# Nanobody variants against a DUF4176 protein

The target was a DUF4176 domain-containing protein from Lactobacillales.

Target sequence: MLPIGSIVFLQEGSQKLMIISRSVVVEEQGRNVLFDYSASLYPLGINPERTYYFNKENIDKVIFEGYKDEEEERFQELYEQWLEDEGSRYPKGKVVGKDK

Starting nanobody, numbered sequentially along the chain: QVQLQESGGGLVQAGGSLRLSCTTSGFTSSIYILSWFRQAPGEEREFVGAIYSGSGATYYADSVKGRFTISRDNAKNTFYLQMNSLKTEDTAVYYCAARTWELYSPVVIVEKTYWGQGTQVTVSS

Predicted complex (target, then binder):
């Protein structure tokens, strides 16, 4: 799992994205779906019109890996455990490039 | 129980102004974005603008920049869409929306979007 602040390209995208959140459950139309990441456009930053949700399988290229320390390592350990214990209850979300 | 209630819609002549209100109540999760969307007949719902509840930063669709302004009154749990220099193409049902954020576990974030019922805005020439 990539830390927050990482910069990536998606397989179907040409724009740099900066990861802003991880482990996001999104409720849409009564469904709860899991995404590994949410991101904003680099370098513009947070824009509610252009928030991107995707999974690690959707990443084409990692341009920059964000800051990582013991807190990030602990976060990733807790997330992996949560995925094993509870993650099967949430289908993986699919990449949507449209506004929310 | 969560409620978003729009008000202030109506009929206005082109070039006129109208102010929409959205009152929020019953939220137990933190609201982090308050937004306006609109939908004309036969079209998809489109983003109009938003305000971040913490910073107060605002964002607008290109089609409304310079004409529409979002503001908030925290004491009344209400946010507003001030619409100036209205055009016939602004005719639509306007919806307010709230996006909440909460921790579900030490590492999992849950985001939900709640919608109002909509209020009709009709701009006549």
């Amino acid at each position: 799992m990539l830390p927050i602040g990482s910069i990536v390209f998606l397989q179907e995208g040409s724009q740099k994205l900066m990861i802003i959140s991880r482990s996001v459950v999104v409720e849409e139309q009564g469904r709860n779906v899991l995404f590994d990441y949410s991101a904003s456009l680099y370098p513009l930053g947070i824009n509610p019109e252009r928030t991107y949700y995707f999974n690690k399988e959707n990443i084409d290229k990692v341009i920059f890996e964000g800051y990582k320390d013991e807190e990030e390592e602990r976060f990733q350990e807790l997330y992996e455990q949560w995925l094993e214990d509870e993650g099967s209850r949430y289908p993986k979300g699919k990449v949507v490039g449209k506004d929310k | 129980q969560v409620q978003l209630q729009e008000s202030g819609g109506g009929l206005v002549q082109a070039g006129g102004s109208l102010r929409l209100s959205c009152t929020t109540s019953g939220f137990t999760s933190s609201i982090y974005i308050l937004s306006w969307f609109r939908q004309a007949p036969g079209e998809e719902r489109e983003f109009v603008g938003a305000i971040y509840s913490g910073s107060g930063a605002t964002y607008y669709a290109d089609s409304v920049k310079g004409r529409f302004t979002i503001s908030r009154d925290n004491a009344k749990n209400t946010f507003y869409l001030q619409m100036n220099s209205l055009k016939t193409e602004d005719t639509a049902v306007y919806y307010c929306a709230a996006r909440t954020w909460e921790l579900y576990s030490p590492v999992v974030i849950v985001e939900k979007t709640y919608w109002g019922q909509g209020t009709q805005v009709t701009v006549s020439s």

All structures and changes in binding were computed from modelled complexes, and none was measured.

## V108Y

For the V108Y mutant, predicted affinity fell relative to the starting design. Val108, in the binder's CDR3, had rested against the target's Ser23 and Trp82. The tyrosine could not be placed reliably, so crowding by its larger ring was only an inference. The starting design remained the current lead.

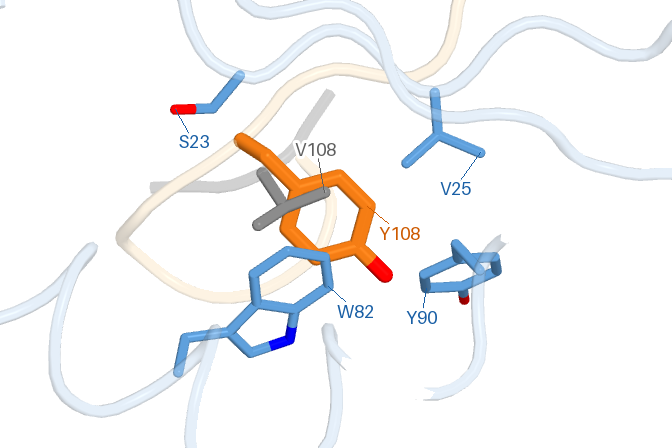
V108Y near target Ser23, Val25, Trp82 and Tyr90, with the old side chain in gray, the new one in orange and target residues in blue. Throughout, dashed lines are the polar contacts of just the one model drawn; the discussion ignores those that don't recur across predictions.

## E111V and K112H

E111V with K112H left the nanobody an about equally good binder in the prediction, and neither was kept. In CDR3, Val111 preserved the backbone hydrogen bonds to target Val25 and Glu27, but lost the glutamate's packing against Val24 and Tyr53 and its hydrogen bond to Tyr53. His112 lay against target Glu27, as the lysine had, and added a hydrogen bond. The loss and gain may have cancelled.

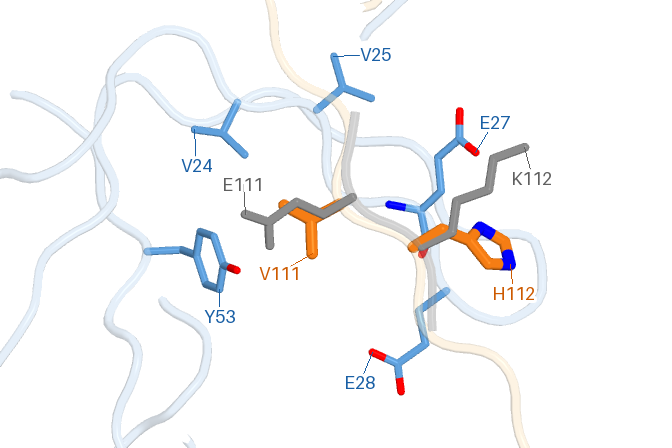
E111V and K112H beside target Val24, Val25, Glu27 and Tyr53.

## Y59F

Y59F altered CDR2, and the predicted grip on the target tightened. Tyr59 had stacked against target Asn47 and Pro48 and hydrogen-bonded to the backbone of Ile46. Phenylalanine gave up that bond and packed against all three loop residues. A hydroxyl must shed water to enter an interface, and this one perhaps did not repay the cost. This mutant became the current lead.

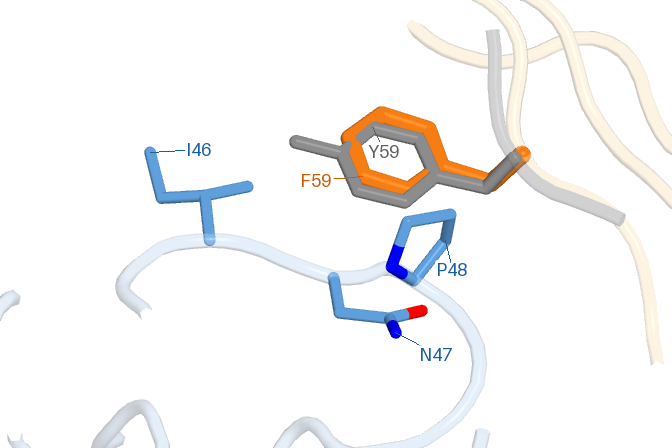
Y59F with target Ile46, Asn47 and Pro48.

## S105W

With S105W, modelled affinity dropped far below that of the current lead. Ser105 in CDR3 had only grazed target Trp82, and the tryptophan had no dependable placement. There may have been too little room for an indole beside that helix, or the loop's shape may have depended on serine, which was retained.

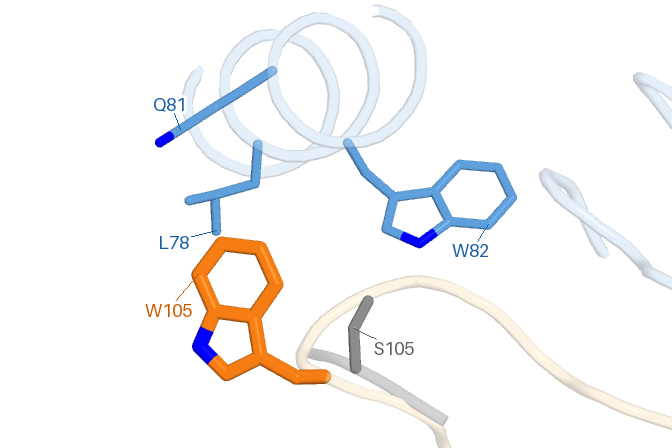
S105W near target Leu78, Gln81 and Trp82.

## V108W

V108W left the nanobody a much weaker predicted binder. Valine's fit against target Ser23 and Trp82 gave way to a pose too uncertain to interpret. Taken with the tyrosine mutant, this suggested a space too tight for aromatic rings, and valine stayed.

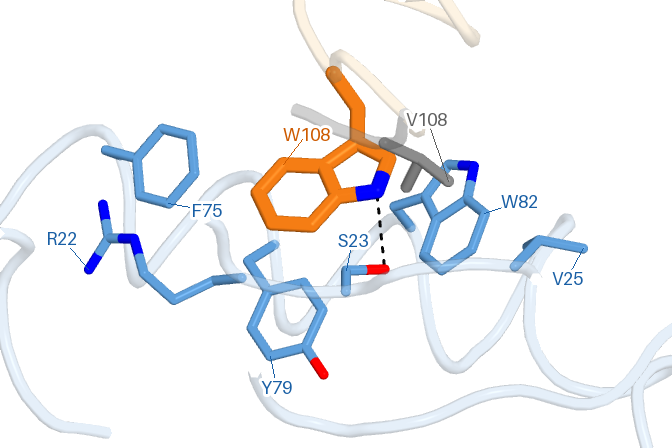
V108W among target Ser23, Val25, Tyr79 and Trp82.

## Y104L and V110Y

Y104L and V110Y changed CDR3 together, and the computed grip tightened greatly. In the current lead, Tyr104 had leaned on target Trp82 and hydrogen-bonded to Glu86, whereas Leu104 settled on Val25. Val110 had touched only target Val25. Tyr110 kept that contact, extended across Glu27 and Asn32, and hydrogen-bonded to Asn32.

Nearby, binder Val108 gained contact with target Tyr79, while binder Thr113 lost a backbone hydrogen bond to Glu27. Broader coverage of the target's strands plausibly drove the gain, though the credit could not be divided. Both mutations were carried forward.

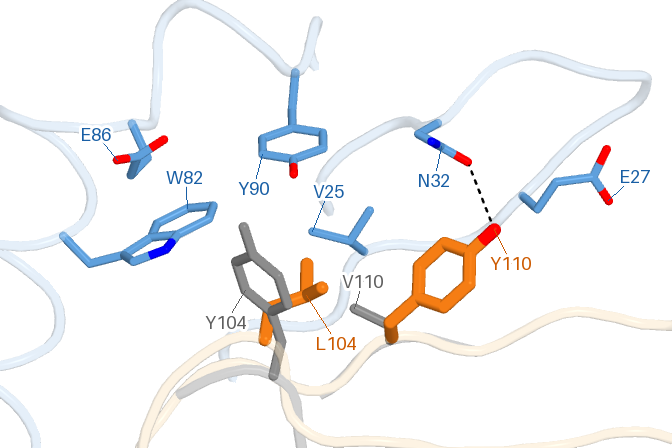
Y104L and V110Y with target Val25, Glu27, Asn32, Trp82 and Glu86.

## F59V and Y110I

For the mutant combining F59V and Y110I, predicted affinity fell steeply, and the current lead stood. Val59 held target Pro48 but no longer reached Asn47. Ile110 retained only target Val25, abandoning Glu27 and Asn32. Binder Arg99 also lost its hydrogen bond to target Tyr53, although Leu104 picked up target Tyr90. Neither branched side chain covered as much as the ring it replaced, which probably explained the decline.

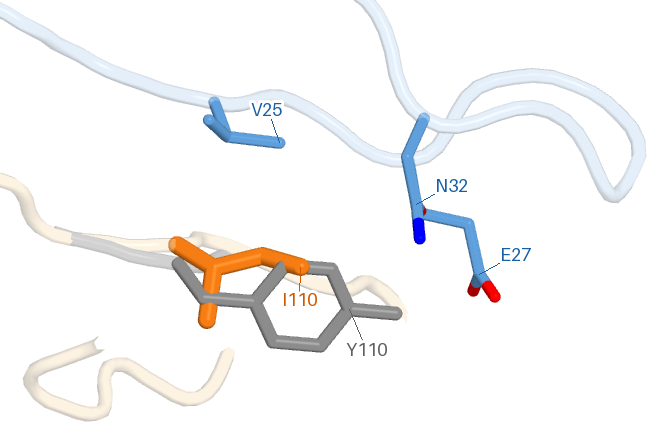
Y110I beside target Val25, Glu27 and Asn32.

## F59W and Y110S

F59W with Y110S made for a far weaker binder in the model, and both were dropped. Trp59 kept target Asn47 and Pro48 and added Leu44, but Ser110 merely brushed Val25. Again binder Arg99 lost target Tyr53 and binder Leu104 gained target Tyr90. Removal of Tyr110 looked the likelier cause, although a penalty from the tryptophan could not be excluded.

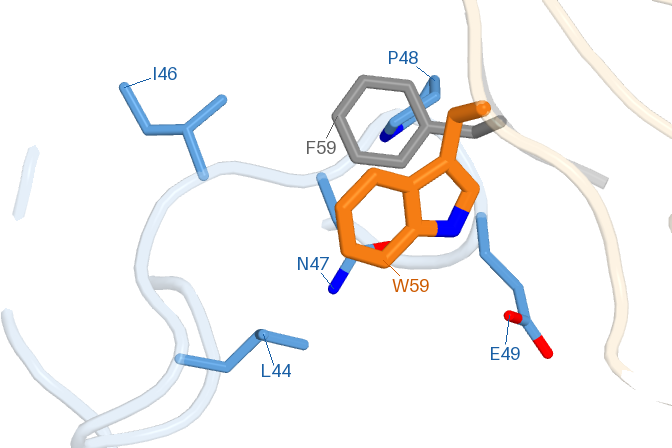
F59W with target Leu44, Ile46, Asn47 and Pro48.

## W101R

The binder was altered by W101R, and its predicted hold tightened. Trp101 in CDR3 had made no persistent contact, and Arg101 only just reached target Ser21, so the contacts explained little. A flexible, charged side chain may simply have suited this peripheral site better than an unpartnered indole. The mutation joined the current lead.

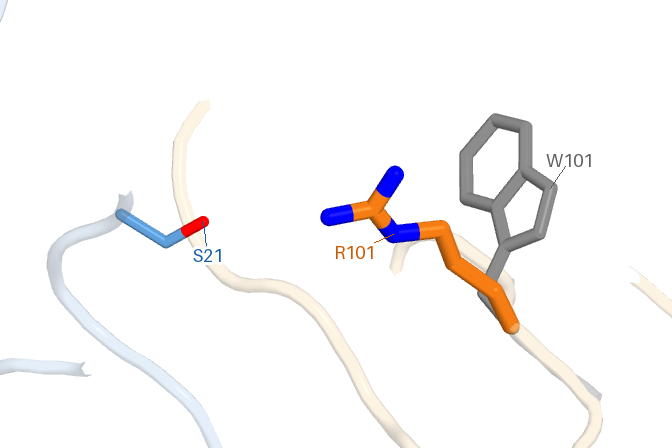
W101R near target Ser21.

## V108L

For V108L, computed affinity fell relative to the current lead. Leucine still met target Ser23 and Trp82 but exchanged Tyr79 for Val25. Binder Leu104 lost its own contact with Val25, and Tyr110 stopped packing against target Asn32, although Arg101 gained a hydrogen bond to target Ser21. The longer side chain seemed to jostle its neighbours, and it was not kept.

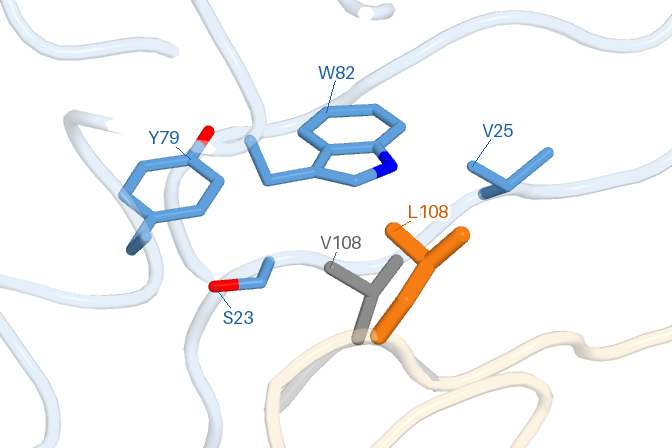
V108L among target Ser23, Val25, Tyr79 and Trp82.

## S105G and K112L

S105G with K112L left a much weaker predicted binder, so the current lead was unchanged. Gly105 still skimmed target Trp82, and Leu112 still lay against Glu27. Binder Pro106 gained target Leu78, while Tyr110 lost target Glu27. These modest shifts hardly accounted for the drop. Glycine may have made CDR3 too flexible, or leucine may have removed a useful positive charge beside the glutamate.

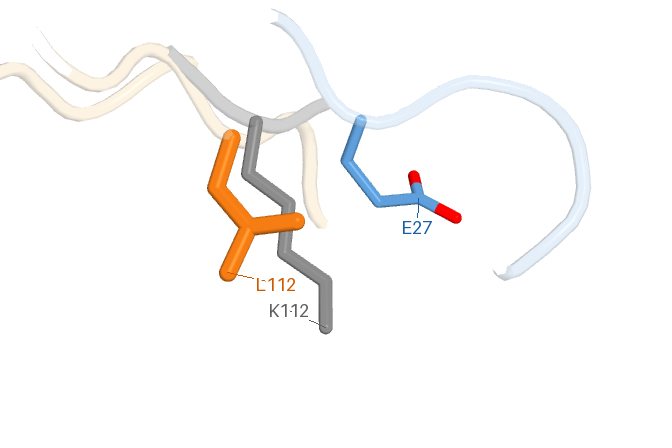
K112L beside target Glu27.

## V108T

After V108T, the modelled grip stayed about as it was. Threonine kept valine's packing against target Ser23 and Trp82, lost Tyr79 and added a hydrogen bond to Ser23. Since both residues are small and beta-branched, shape appeared to matter more here than strict hydrophobicity. The current lead kept valine.

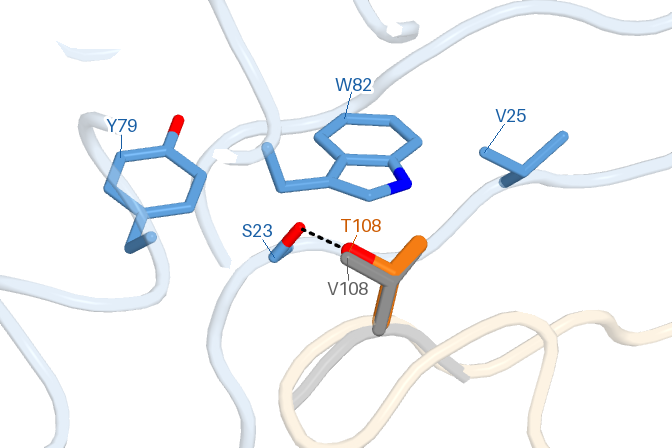
V108T with target Ser23, Val25, Tyr79 and Trp82.

## F59Y and L104A

With F59Y and L104A, predicted affinity declined, and neither was adopted. Tyr59 regained its hydrogen bond to the backbone of target Ile46 and packed there too, while Ala104 fell short of Val25. Binder Val108 lost target Ser23 and Tyr79, and Tyr110 lost Glu27. A new hydrogen bond from Tyr110 to target Tyr90 and a salt bridge from Lys112 to target Glu27 evidently did not compensate. Tyrosine had already ranked below phenylalanine at binder position 59, so the alanine's share was uncertain.

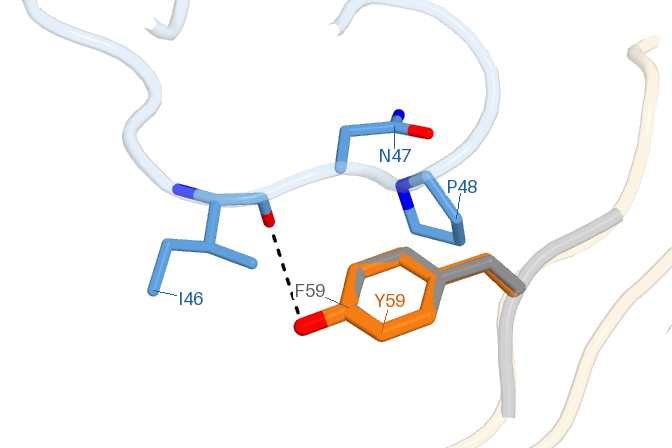
F59Y beside target Ile46, Asn47 and Pro48.

## V107G and Y110V

V107G with Y110V left the nanobody a far weaker binder by prediction. Val107 had nestled against Phe75, Leu78 and Tyr79 on the target's helix. Glycine lost all three and showed only a backbone hydrogen bond to Ser23. Val110 kept target Val25 but surrendered Glu27 and Asn32. Binder Leu104 also moved from target Val25 to Trp82, and Arg99 lost its bond to target Tyr53. Either truncation could have been costly, and both were discarded.

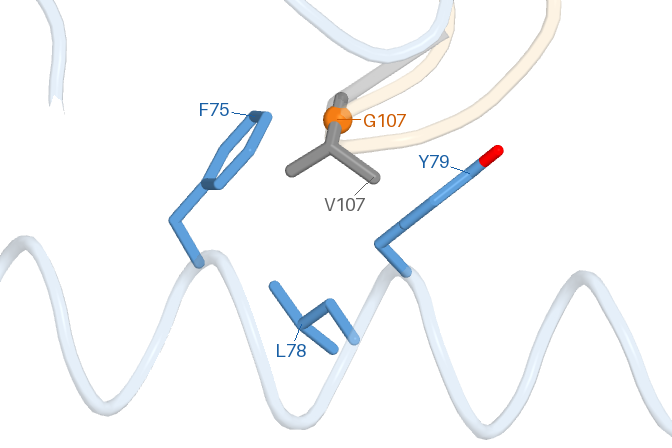
V107G facing target Phe75, Leu78 and Tyr79.

## I109L

I109L changed CDR3 but kept the expected grip much the same. Like isoleucine, leucine packed against target Val24 and made backbone hydrogen bonds to Ser23 and Val25. This position probably worked largely through main-chain pairing, which either isomer could supply. Isoleucine remained in the current lead.

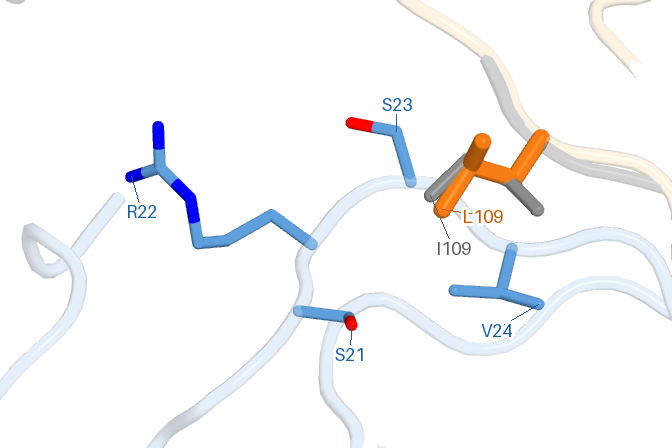
I109L along target Ser21, Arg22, Ser23 and Val24.

## R101Y

For the R101Y mutant, predicted affinity fell. Arginine's light touch on target Ser21 disappeared, and tyrosine found no lasting partner. That was a thin explanation, but both aromatics tried here had ranked below arginine, which stayed.

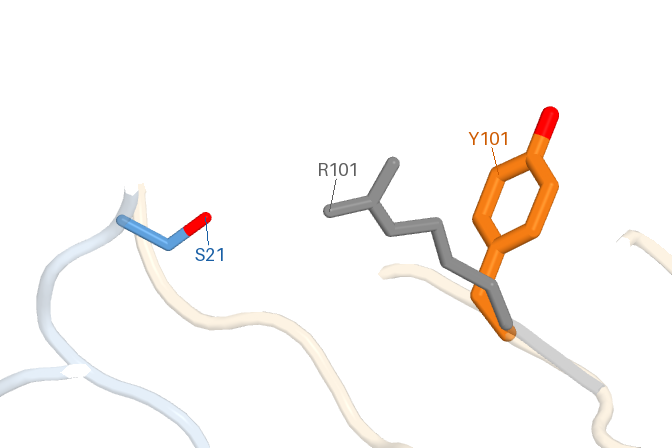
R101Y near target Ser21.

## The design with Y59F, W101R, Y104L and V110Y

The best design overall carried these four mutations. It was predicted to bind far better than the start, with a confidently modelled interface.

Final sequence: QVQLQESGGGLVQAGGSLRLSCTTSGFTSSIYILSWFRQAPGEEREFVGAIYSGSGATFYADSVKGRFTISRDNAKNTFYLQMNSLKTEDTAVYYCAARTRELLSPVVIYEKTYWGQGTQVTVSS

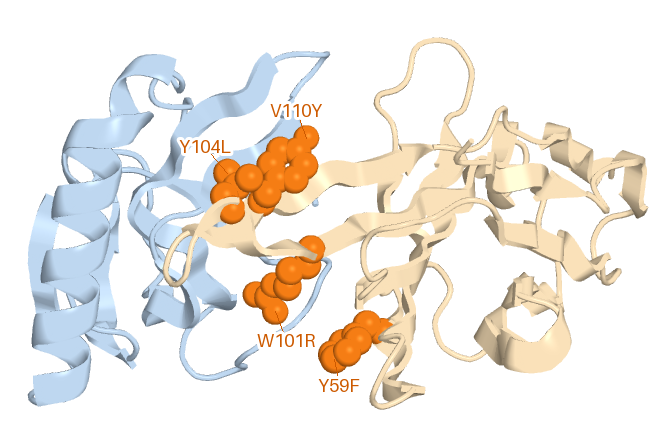
The whole final complex, with the target in pale blue, the binder in pale orange and the side chains changed by Y59F, W101R, Y104L and V110Y as orange spheres.

## What this target wanted from a binder

The predictions favored a CDR3 that paired with the target's strand around Val25 through the backbones of binder residues 109 and 111, while Val107 and Val108 packed against the helix. Position 108 called for a small, beta-branched residue, valine or threonine, and 109 accepted isoleucine or leucine. Leu104 with Tyr110 was the preferred combination over target Val25, Glu27 and Asn32. In the binder's CDR2, phenylalanine at 59 suited the target's Pro48 loop, and at the interface's edge, arginine at binder position 101 outranked aromatics.

The predictions disfavored larger side chains at binder position 108 and tryptophan at 105. Every mutant that shortened Tyr110 fared much worse, including the one that also stripped Val107, as did S105G with K112L. Those mutations came in pairs, however, so their individual costs remained unresolved.